Client: A lone tryptophan sits among the helices of this site on a TIGR02444 family protein. The target sequence is: MTRLDPGAFWEFSLAYYSRERVAAACLSLQNRRGADVNILLFCCWLATMGWKVERDGLHAAIATVEAWRRDVLEPLRGARRTVADQFPELAKSDRQSIKHGMLSVELECERVAQEKIALGATGVVAVEDGSTPLQLASAALETYLDLVVGTPDEQDAEDLKALLEPL

The starting minibinder, 86 residues long, is: SKKEISDKEKKALKEALKKLIDLIAKDESYEDLYDFLSDFYENEIDSVKSEEDLLEFIYKLLYFARDNDENYEEIVQKLIKELYKI

Predicted starting complex, target first:
Amino acid sequence: MTRLDPGAFWEFSLAYYSRERVAAACLSLQNRRGADVNILLFCCWLATMGWKVERDGLHAAIATVEAWRRDVLEPLRGARRTVADQFPELAKSDRQSIKHGMLSVELECERVAQEKIALGATGVVAVEDGSTPLQLASAALETYLDLVVGTPDEQDAEDLKALLEPL
Amino acid sequence: SKKEISDKEKKALKEALKKLIDLIAKDESYEDLYDFLSDFYENEIDSVKSEEDLLEFIYKLLYFARDNDENYEEIVQKLIKELYKI
């Protein structure tokens, strides 16, 4: 059985997300389709390792992180935005200090979300049939979009192309 | 295993950040980005010692841009391009 290392996934994500157009593509898929950026990055990471995941394995990864995202991450983001927007009486230094601290905690929680995805995914197997990283990532991302969207449109295809470009 | 950044690279990082901070300083639509970058420049930039530290900073910046405004993304990508020249 393939053993997934959450630390390697996080290190991959730091480097990959910084590549031109990758963050914008992830944001577009998140905002338009509700895609989880961490799952998008996971699909790319598995492909660079020569691993594949099937539909059921992706579904398990999504399910494992769902409560963490809904009950921890999203409320934290909401609180940070509320501090930014709805308390004009706060001293600027207090607002900045609080927002900075919340952002740092949010990033720790994003790393935990990646740990949950990596440890929760099932059916990840090494591929030795000559599939390229591009082919593996394309297949996983198309499977993920089918789970989230069903029928992708032209903008979804453009975003996938941009997300895959560093491969 | 982590490659350290040189003094020349750190000077270039500081110059790129100051340039961006000055660019947005008078535009209230960037107040939150200005505050984030200014705090990093004043308080955290000297702790950036390795390429991994730099990538973590870039990730924080992109995460910040993801949650605040599409206008920030263009400016953030401009900074990232400058940093990759280092």

Consultant: The binder lays helix 3 across the site, with helices 2 and 4 on either side. Every structure and binding effect here is a computed estimate that would need confirming by experiment.

Client: What comes of swapping binder Arg66 to Leu in helix 3 and Glu73 to Met in helix 4?

Consultant: The pair is computed to be neutral, so the start stays. Leu66 gives up a salt bridge to target Glu110 and rests against Ala23, Ala24 and Leu27, while Met73 loses touch with target Ala24. Relief of repulsion from target Arg77 may offset the losses.

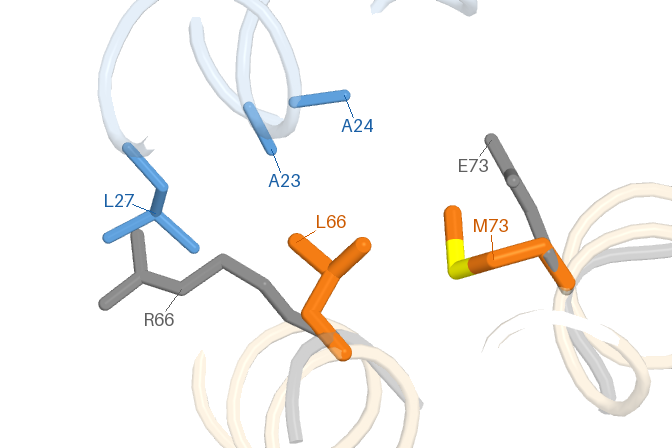
Arg66 to Leu and Glu73 to Met, with old side chains gray, new ones orange, and target Ala23, Ala24 and Leu27 blue. Here and below, any dashes link polar atoms that lie close in one sampled model; the description keeps to bonds found in a majority of the models.

Client: And Glu31 to Asn with Asp32 to Glu, in helix 2?

Consultant: Little changes in the prediction, and neither is kept. Glu32 preserves the salt bridge to target Lys99. Asn31 drops the one to target Lys92, which appears dispensable.

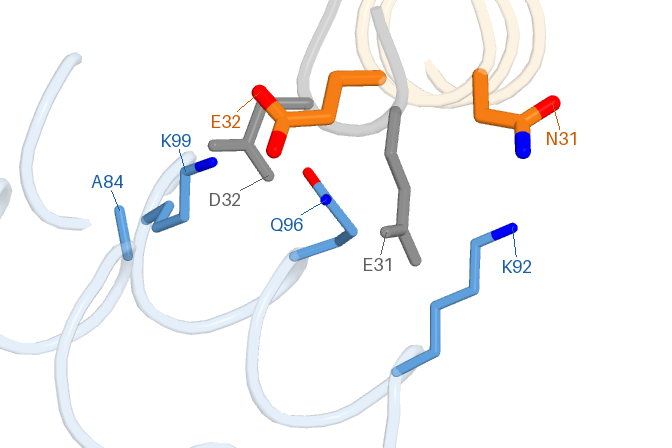
Glu31 to Asn and Asp32 to Glu, with target Lys92, Gln96 and Lys99.

Client: How about Leu55 to Tyr and Leu62 to Lys, in helix 3?

Consultant: That round is computed to be unfavorable. Leu55 covered target Leu14 and Ala15, and Leu62 covered target Tyr17, Ser18 and Ala23. The variant cannot be placed reliably, so a poor fit of bulk or charge on this largely nonpolar patch is only an inference.

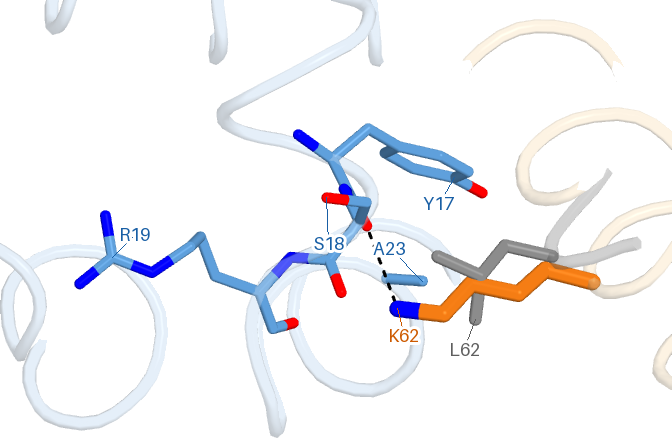
Leu62 to Lys, with target Tyr17, Ser18 and Ala23.

Client: What about Asp39 to Glu in helix 2 with Lys81 to Asp in helix 4?

Consultant: Together they are computed to be neutral. The longer Glu39 settles against target His100, which Asp only grazed, while Asp81 forfeits the salt bridge to target Glu20. The effects may cancel, or both may be small.

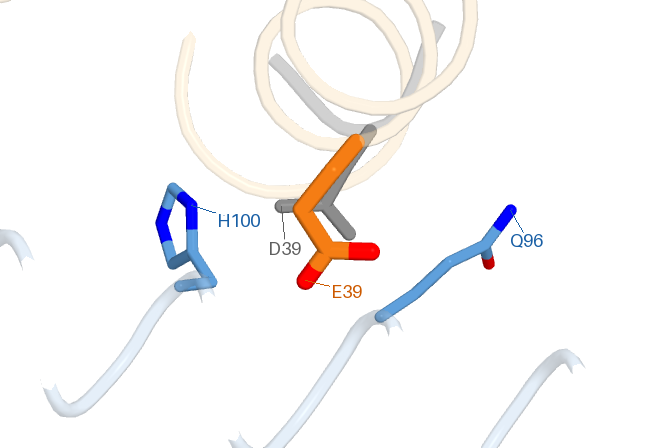
Asp39 to Glu, beside target Gln96 and His100.

Client: And Asp67 to Glu alone, in helix 3?

Consultant: The computed effect is negligible. Glu67 loses the salt bridge to target Arg77 but still pairs with Arg80 and Arg81, so either acid seems to suit this positive cluster.

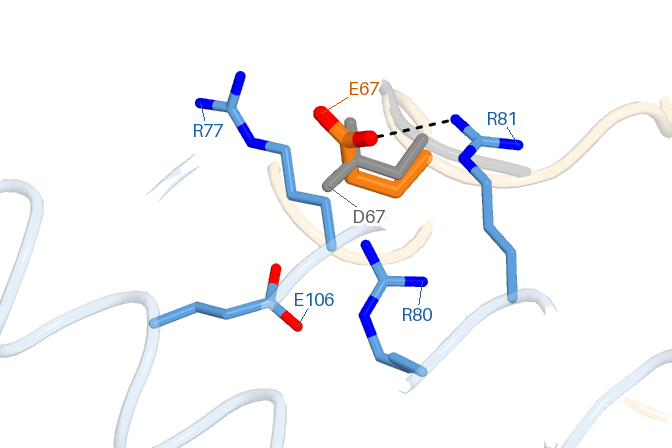
Asp67 to Glu, with target Arg77, Arg80 and Arg81.

Client: What happens with Arg66 to Lys and Lys81 to Arg?

Consultant: This exchange is computed to be unfavorable. Arg81 still pairs with target Glu20, while Lys66 keeps target Leu27 but loses Val37 and Glu110. Leu66 lost those too without a net penalty, so the contacts do not fully explain it.

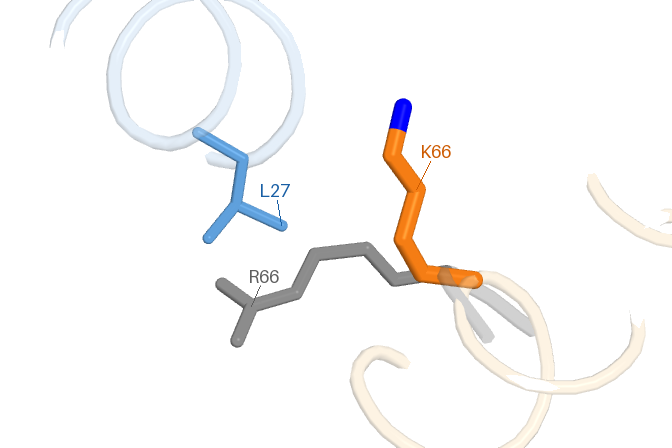
Arg66 to Lys, beside target Leu27.

Client: How does Glu44 to Leu, in helix 2, fare?

Consultant: It is computed to be neutral. Leu44 leans on target His100, which Glu44 hardly reached, but the added contact apparently counts for little.

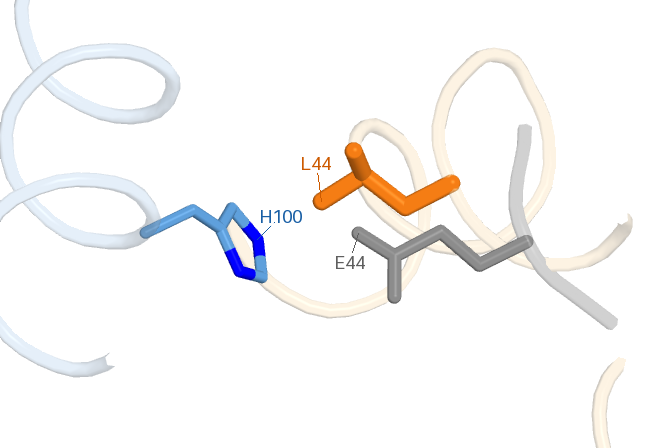
Glu44 to Leu, beside target His100.

Client: And Glu31 to Asp, with Tyr84 to Trp in helix 4?

Consultant: The prediction stays about level. Asp31 no longer reaches target Lys92. Tyr84 hydrogen-bonded to target Ser18; Trp84 bonds to that residue's backbone and spreads over Ser18 and Arg19, with no net gain for the pair.

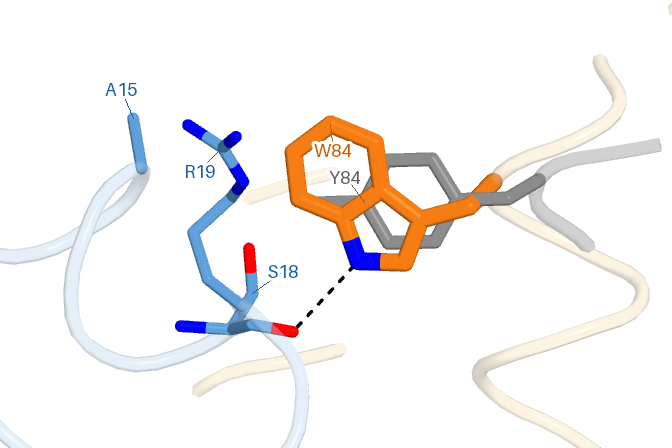
Tyr84 to Trp, with target Ala15, Ser18 and Arg19.

Client: What does Ile58 to Leu do in helix 3?

Consultant: The swap is computed to be neutral. Leu58 loses isoleucine's contact with target Ser18, suggesting that it contributes little. The start remains the best design so far.

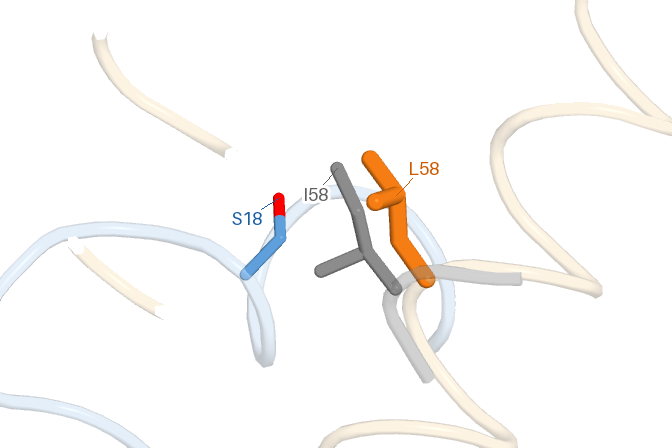
Ile58 to Leu, near target Ser18.

Client: What about Tyr59 to Phe with Arg66 to Lys, both in helix 3?

Consultant: The combination is computed to be unfavorable. Phe59 retains tyrosine's packing against target Trp10, Leu14, Tyr17 and Leu107, while Lys66 makes no lasting contact. Lys66 has now appeared in two unfavorable pairs and is the suspect, though the missing hydroxyl at 59 could also matter.

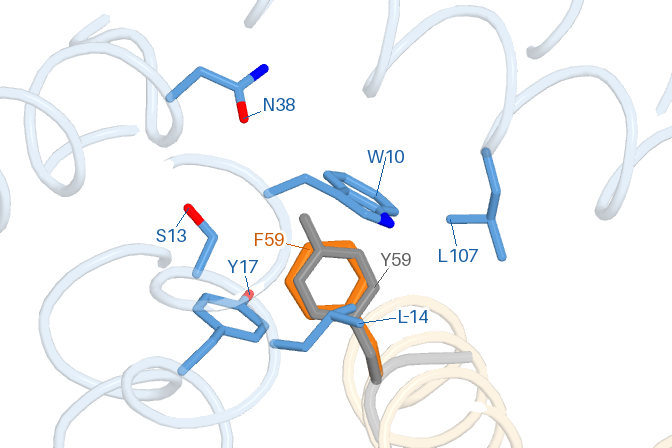
Tyr59 to Phe, among target Trp10, Leu14, Tyr17 and Leu107.

Client: And Tyr63 to Thr with Asp67 to Glu, along the same helix?

Consultant: This round is computed to be favorable, and both swaps enter the best design so far. Tyr63 lay along target Leu103 and Leu107 and hydrogen-bonded to Arg77, Glu106 and Glu110; the smaller Thr63 bonds to target Tyr17 instead. Glu67 pairs with target Arg80 and Arg81. Since Glu67 alone was neutral, Thr63 probably drives the gain, by itself or with Glu67, perhaps by letting the helix seat differently.

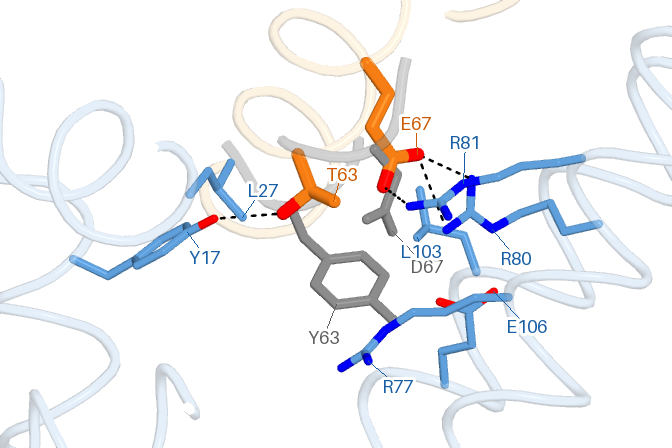
Tyr63 to Thr and Asp67 to Glu, with target Tyr17, Arg77, Arg80, Arg81 and Glu106.

Client: From there, what of Phe36 to Tyr in helix 2 and Tyr59 to Trp?

Consultant: They are computed to be favorable, and both carry forward. Tyr59 touched target Leu14, Tyr17 and Leu107; the broader Trp59 also reaches Trp10, Ser13, Val37 and Leu41, plausibly filling a hydrophobic pocket. Tyr36 keeps target Leu103 and adds packing and a backbone hydrogen bond with His100. This round alone cannot divide the credit.

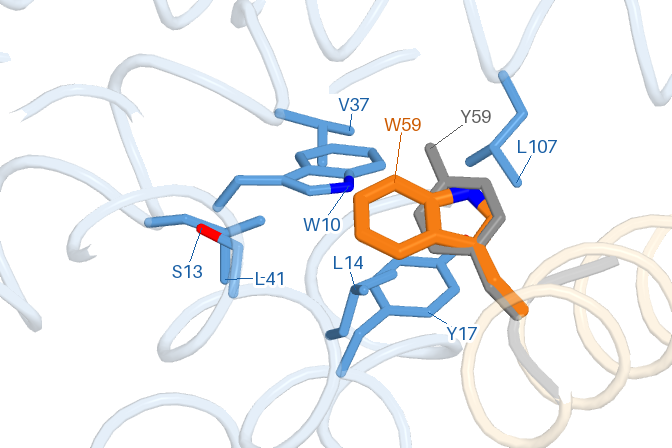
Tyr59 to Trp, among target Trp10, Leu14, Tyr17, Val37, Leu41 and Leu107.

Client: How about Asp39 to Glu, with Glu56 to Pro in helix 3?

Consultant: That is computed to be strongly unfavorable. Glu39 keeps a hydrogen bond to target His100 but loses its packing there and on Gln96. Pro56 scarcely meets target Leu14 and Leu107, where Glu56 rested. Proline lacks the backbone hydrogen a helix needs, so it may distort the stretch leading to binder Trp59.

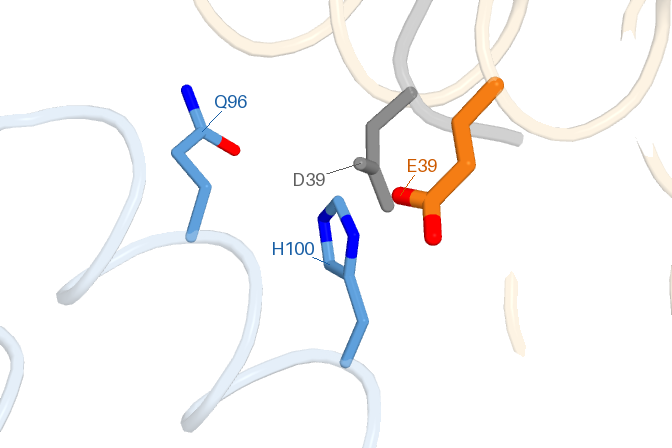
Asp39 to Glu, with target Gln96 and His100.

Client: And Phe40 to Arg in helix 2, with Glu67 to Ser?

Consultant: These are computed to be very unfavorable, and no dependable bound arrangement emerges. Phe40 lay against target His100, and Glu67 paired with target Arg80 and Arg81. Serine cannot replace that charge, and arginine may disrupt the aromatic packing, so either could be responsible.

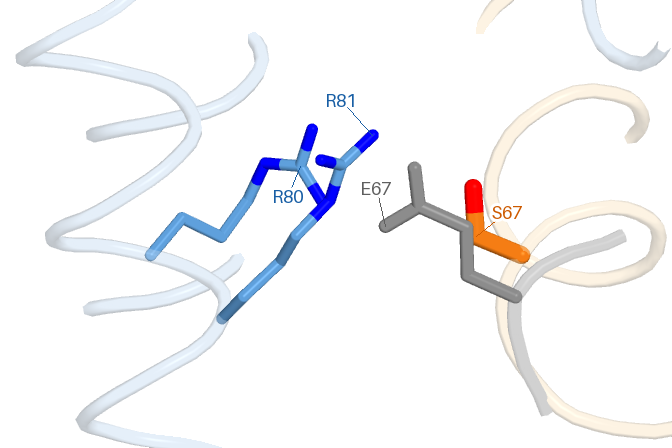
Glu67 to Ser, overlaid on the earlier pose, with target Arg80 and Arg81.

Client: What follows from Ile58 to Phe and Glu67 to Arg?

Consultant: The outcome is computed to be strongly unfavorable. Phe58 still touches target Ser18, but the binder shifts. Arg67 trades the salt bridges with target Arg80 and Arg81 for ones with Glu106 and Glu110, and sits near the like charges of target Arg69 and Arg80. Charge reversal is the likelier cause, though it is not isolated.

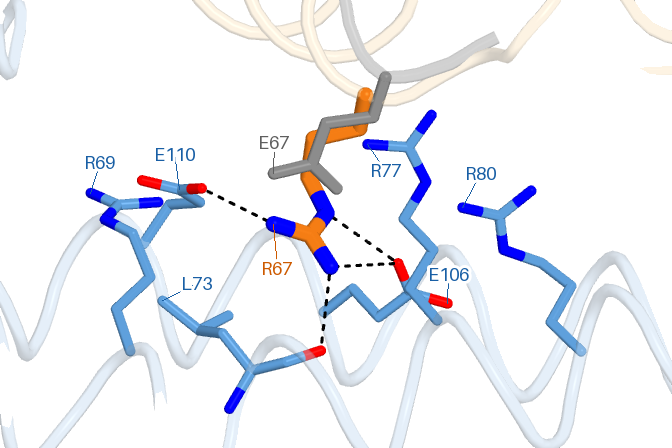
Glu67 to Arg, with target Arg69, Arg80, Glu106 and Glu110.

Client: And Glu31 to Asp together with Asp39 to Glu?

Consultant: This pair is computed to be neutral and is not kept. Asp31 loses target Lys92, while Glu39 stays against target Gln96 and His100 without the hydrogen bond. That tolerance of Glu39 points toward Pro56 as the earlier problem.

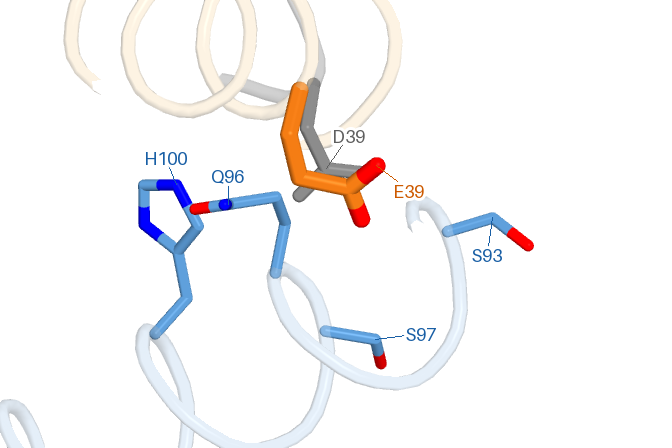
Asp39 to Glu, with target Ser93, Gln96, Ser97 and His100.

Client: What if the only swap is Trp59 to Tyr?

Consultant: The reversal is computed to be strongly unfavorable, so Trp59 stays. Tyr59 keeps target Leu14, Tyr17 and Leu107 but loses Trp10, Ser13, Val37 and Leu41. With binder Tyr36 still present, this isolates the value of tryptophan and supports the idea that its larger ring fills the pocket.

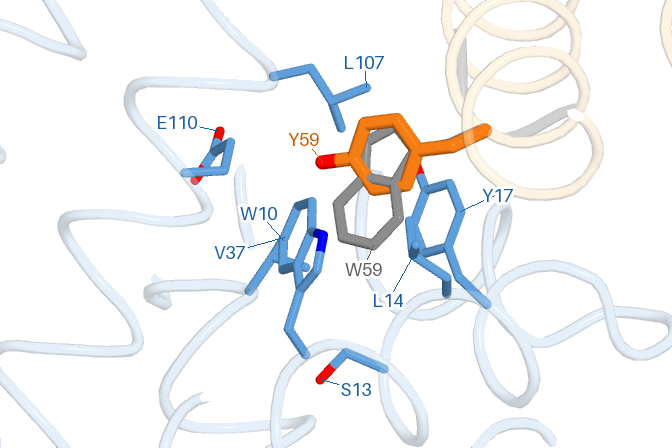
Trp59 to Tyr, among target Trp10, Ser13, Leu14, Tyr17, Val37 and Leu107.

Client: How does Asp39 to Tyr fare?

Consultant: It is computed to be favorable and is kept. Tyr39 gives up the hydrogen bond to target His100 but lies across Gln96, Ser97 and His100, while binder Glu44 now bonds to that histidine. The ring probably covers this surface better than either acid, even though binder Glu31 loses its salt bridge to target Lys92.

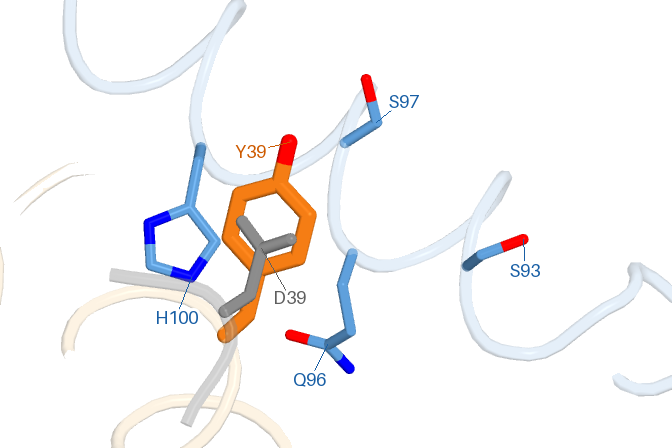
Asp39 to Tyr, with target Gln96, Ser97 and His100.

Client: Which design comes out best overall?

Consultant: The one carrying Tyr36, Tyr39, Trp59, Thr63 and Glu67, which is computed to be far more favorable than the start, with a confidently predicted interface. Its sequence is: SKKEISDKEKKALKEALKKLIDLIAKDESYEDLYDYLSYFYENEIDSVKSEEDLLEFIWKLLTFARENDENYEEIVQKLIKELYKI

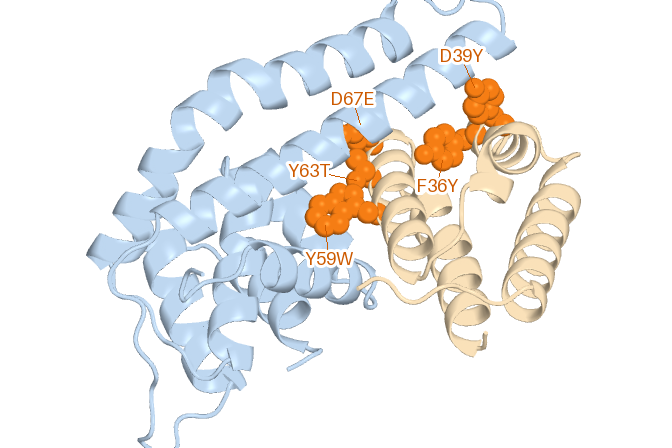
The final complex, with the target pale blue, the binder pale orange and the side chains changed from the start as orange spheres.

Client: So what does this target want from a binder?

Consultant: The predictions most clearly favor tryptophan at binder position 59, in the pocket lined by target Trp10, Leu14, Tyr17, Leu41 and Leu107. They also favor tyrosine at 39 against target Gln96, Ser97 and His100, and a small polar threonine at 63 bonding to target Tyr17, together with an acid at 67 facing target Arg80 and Arg81. Binder Tyr36 fits by target His100 and Leu103, though its own contribution is unresolved. Positions 31, 32 and 84 tolerate the conservative swaps tried.

The predictions argue against shrinking Trp59. Less certainly, since these swaps came in pairs, they disfavor proline at 56, lysine at 66, arginine at 40, removing or reversing the charge at 67, and putting bulk and charge in place of the leucines at 55 and 62.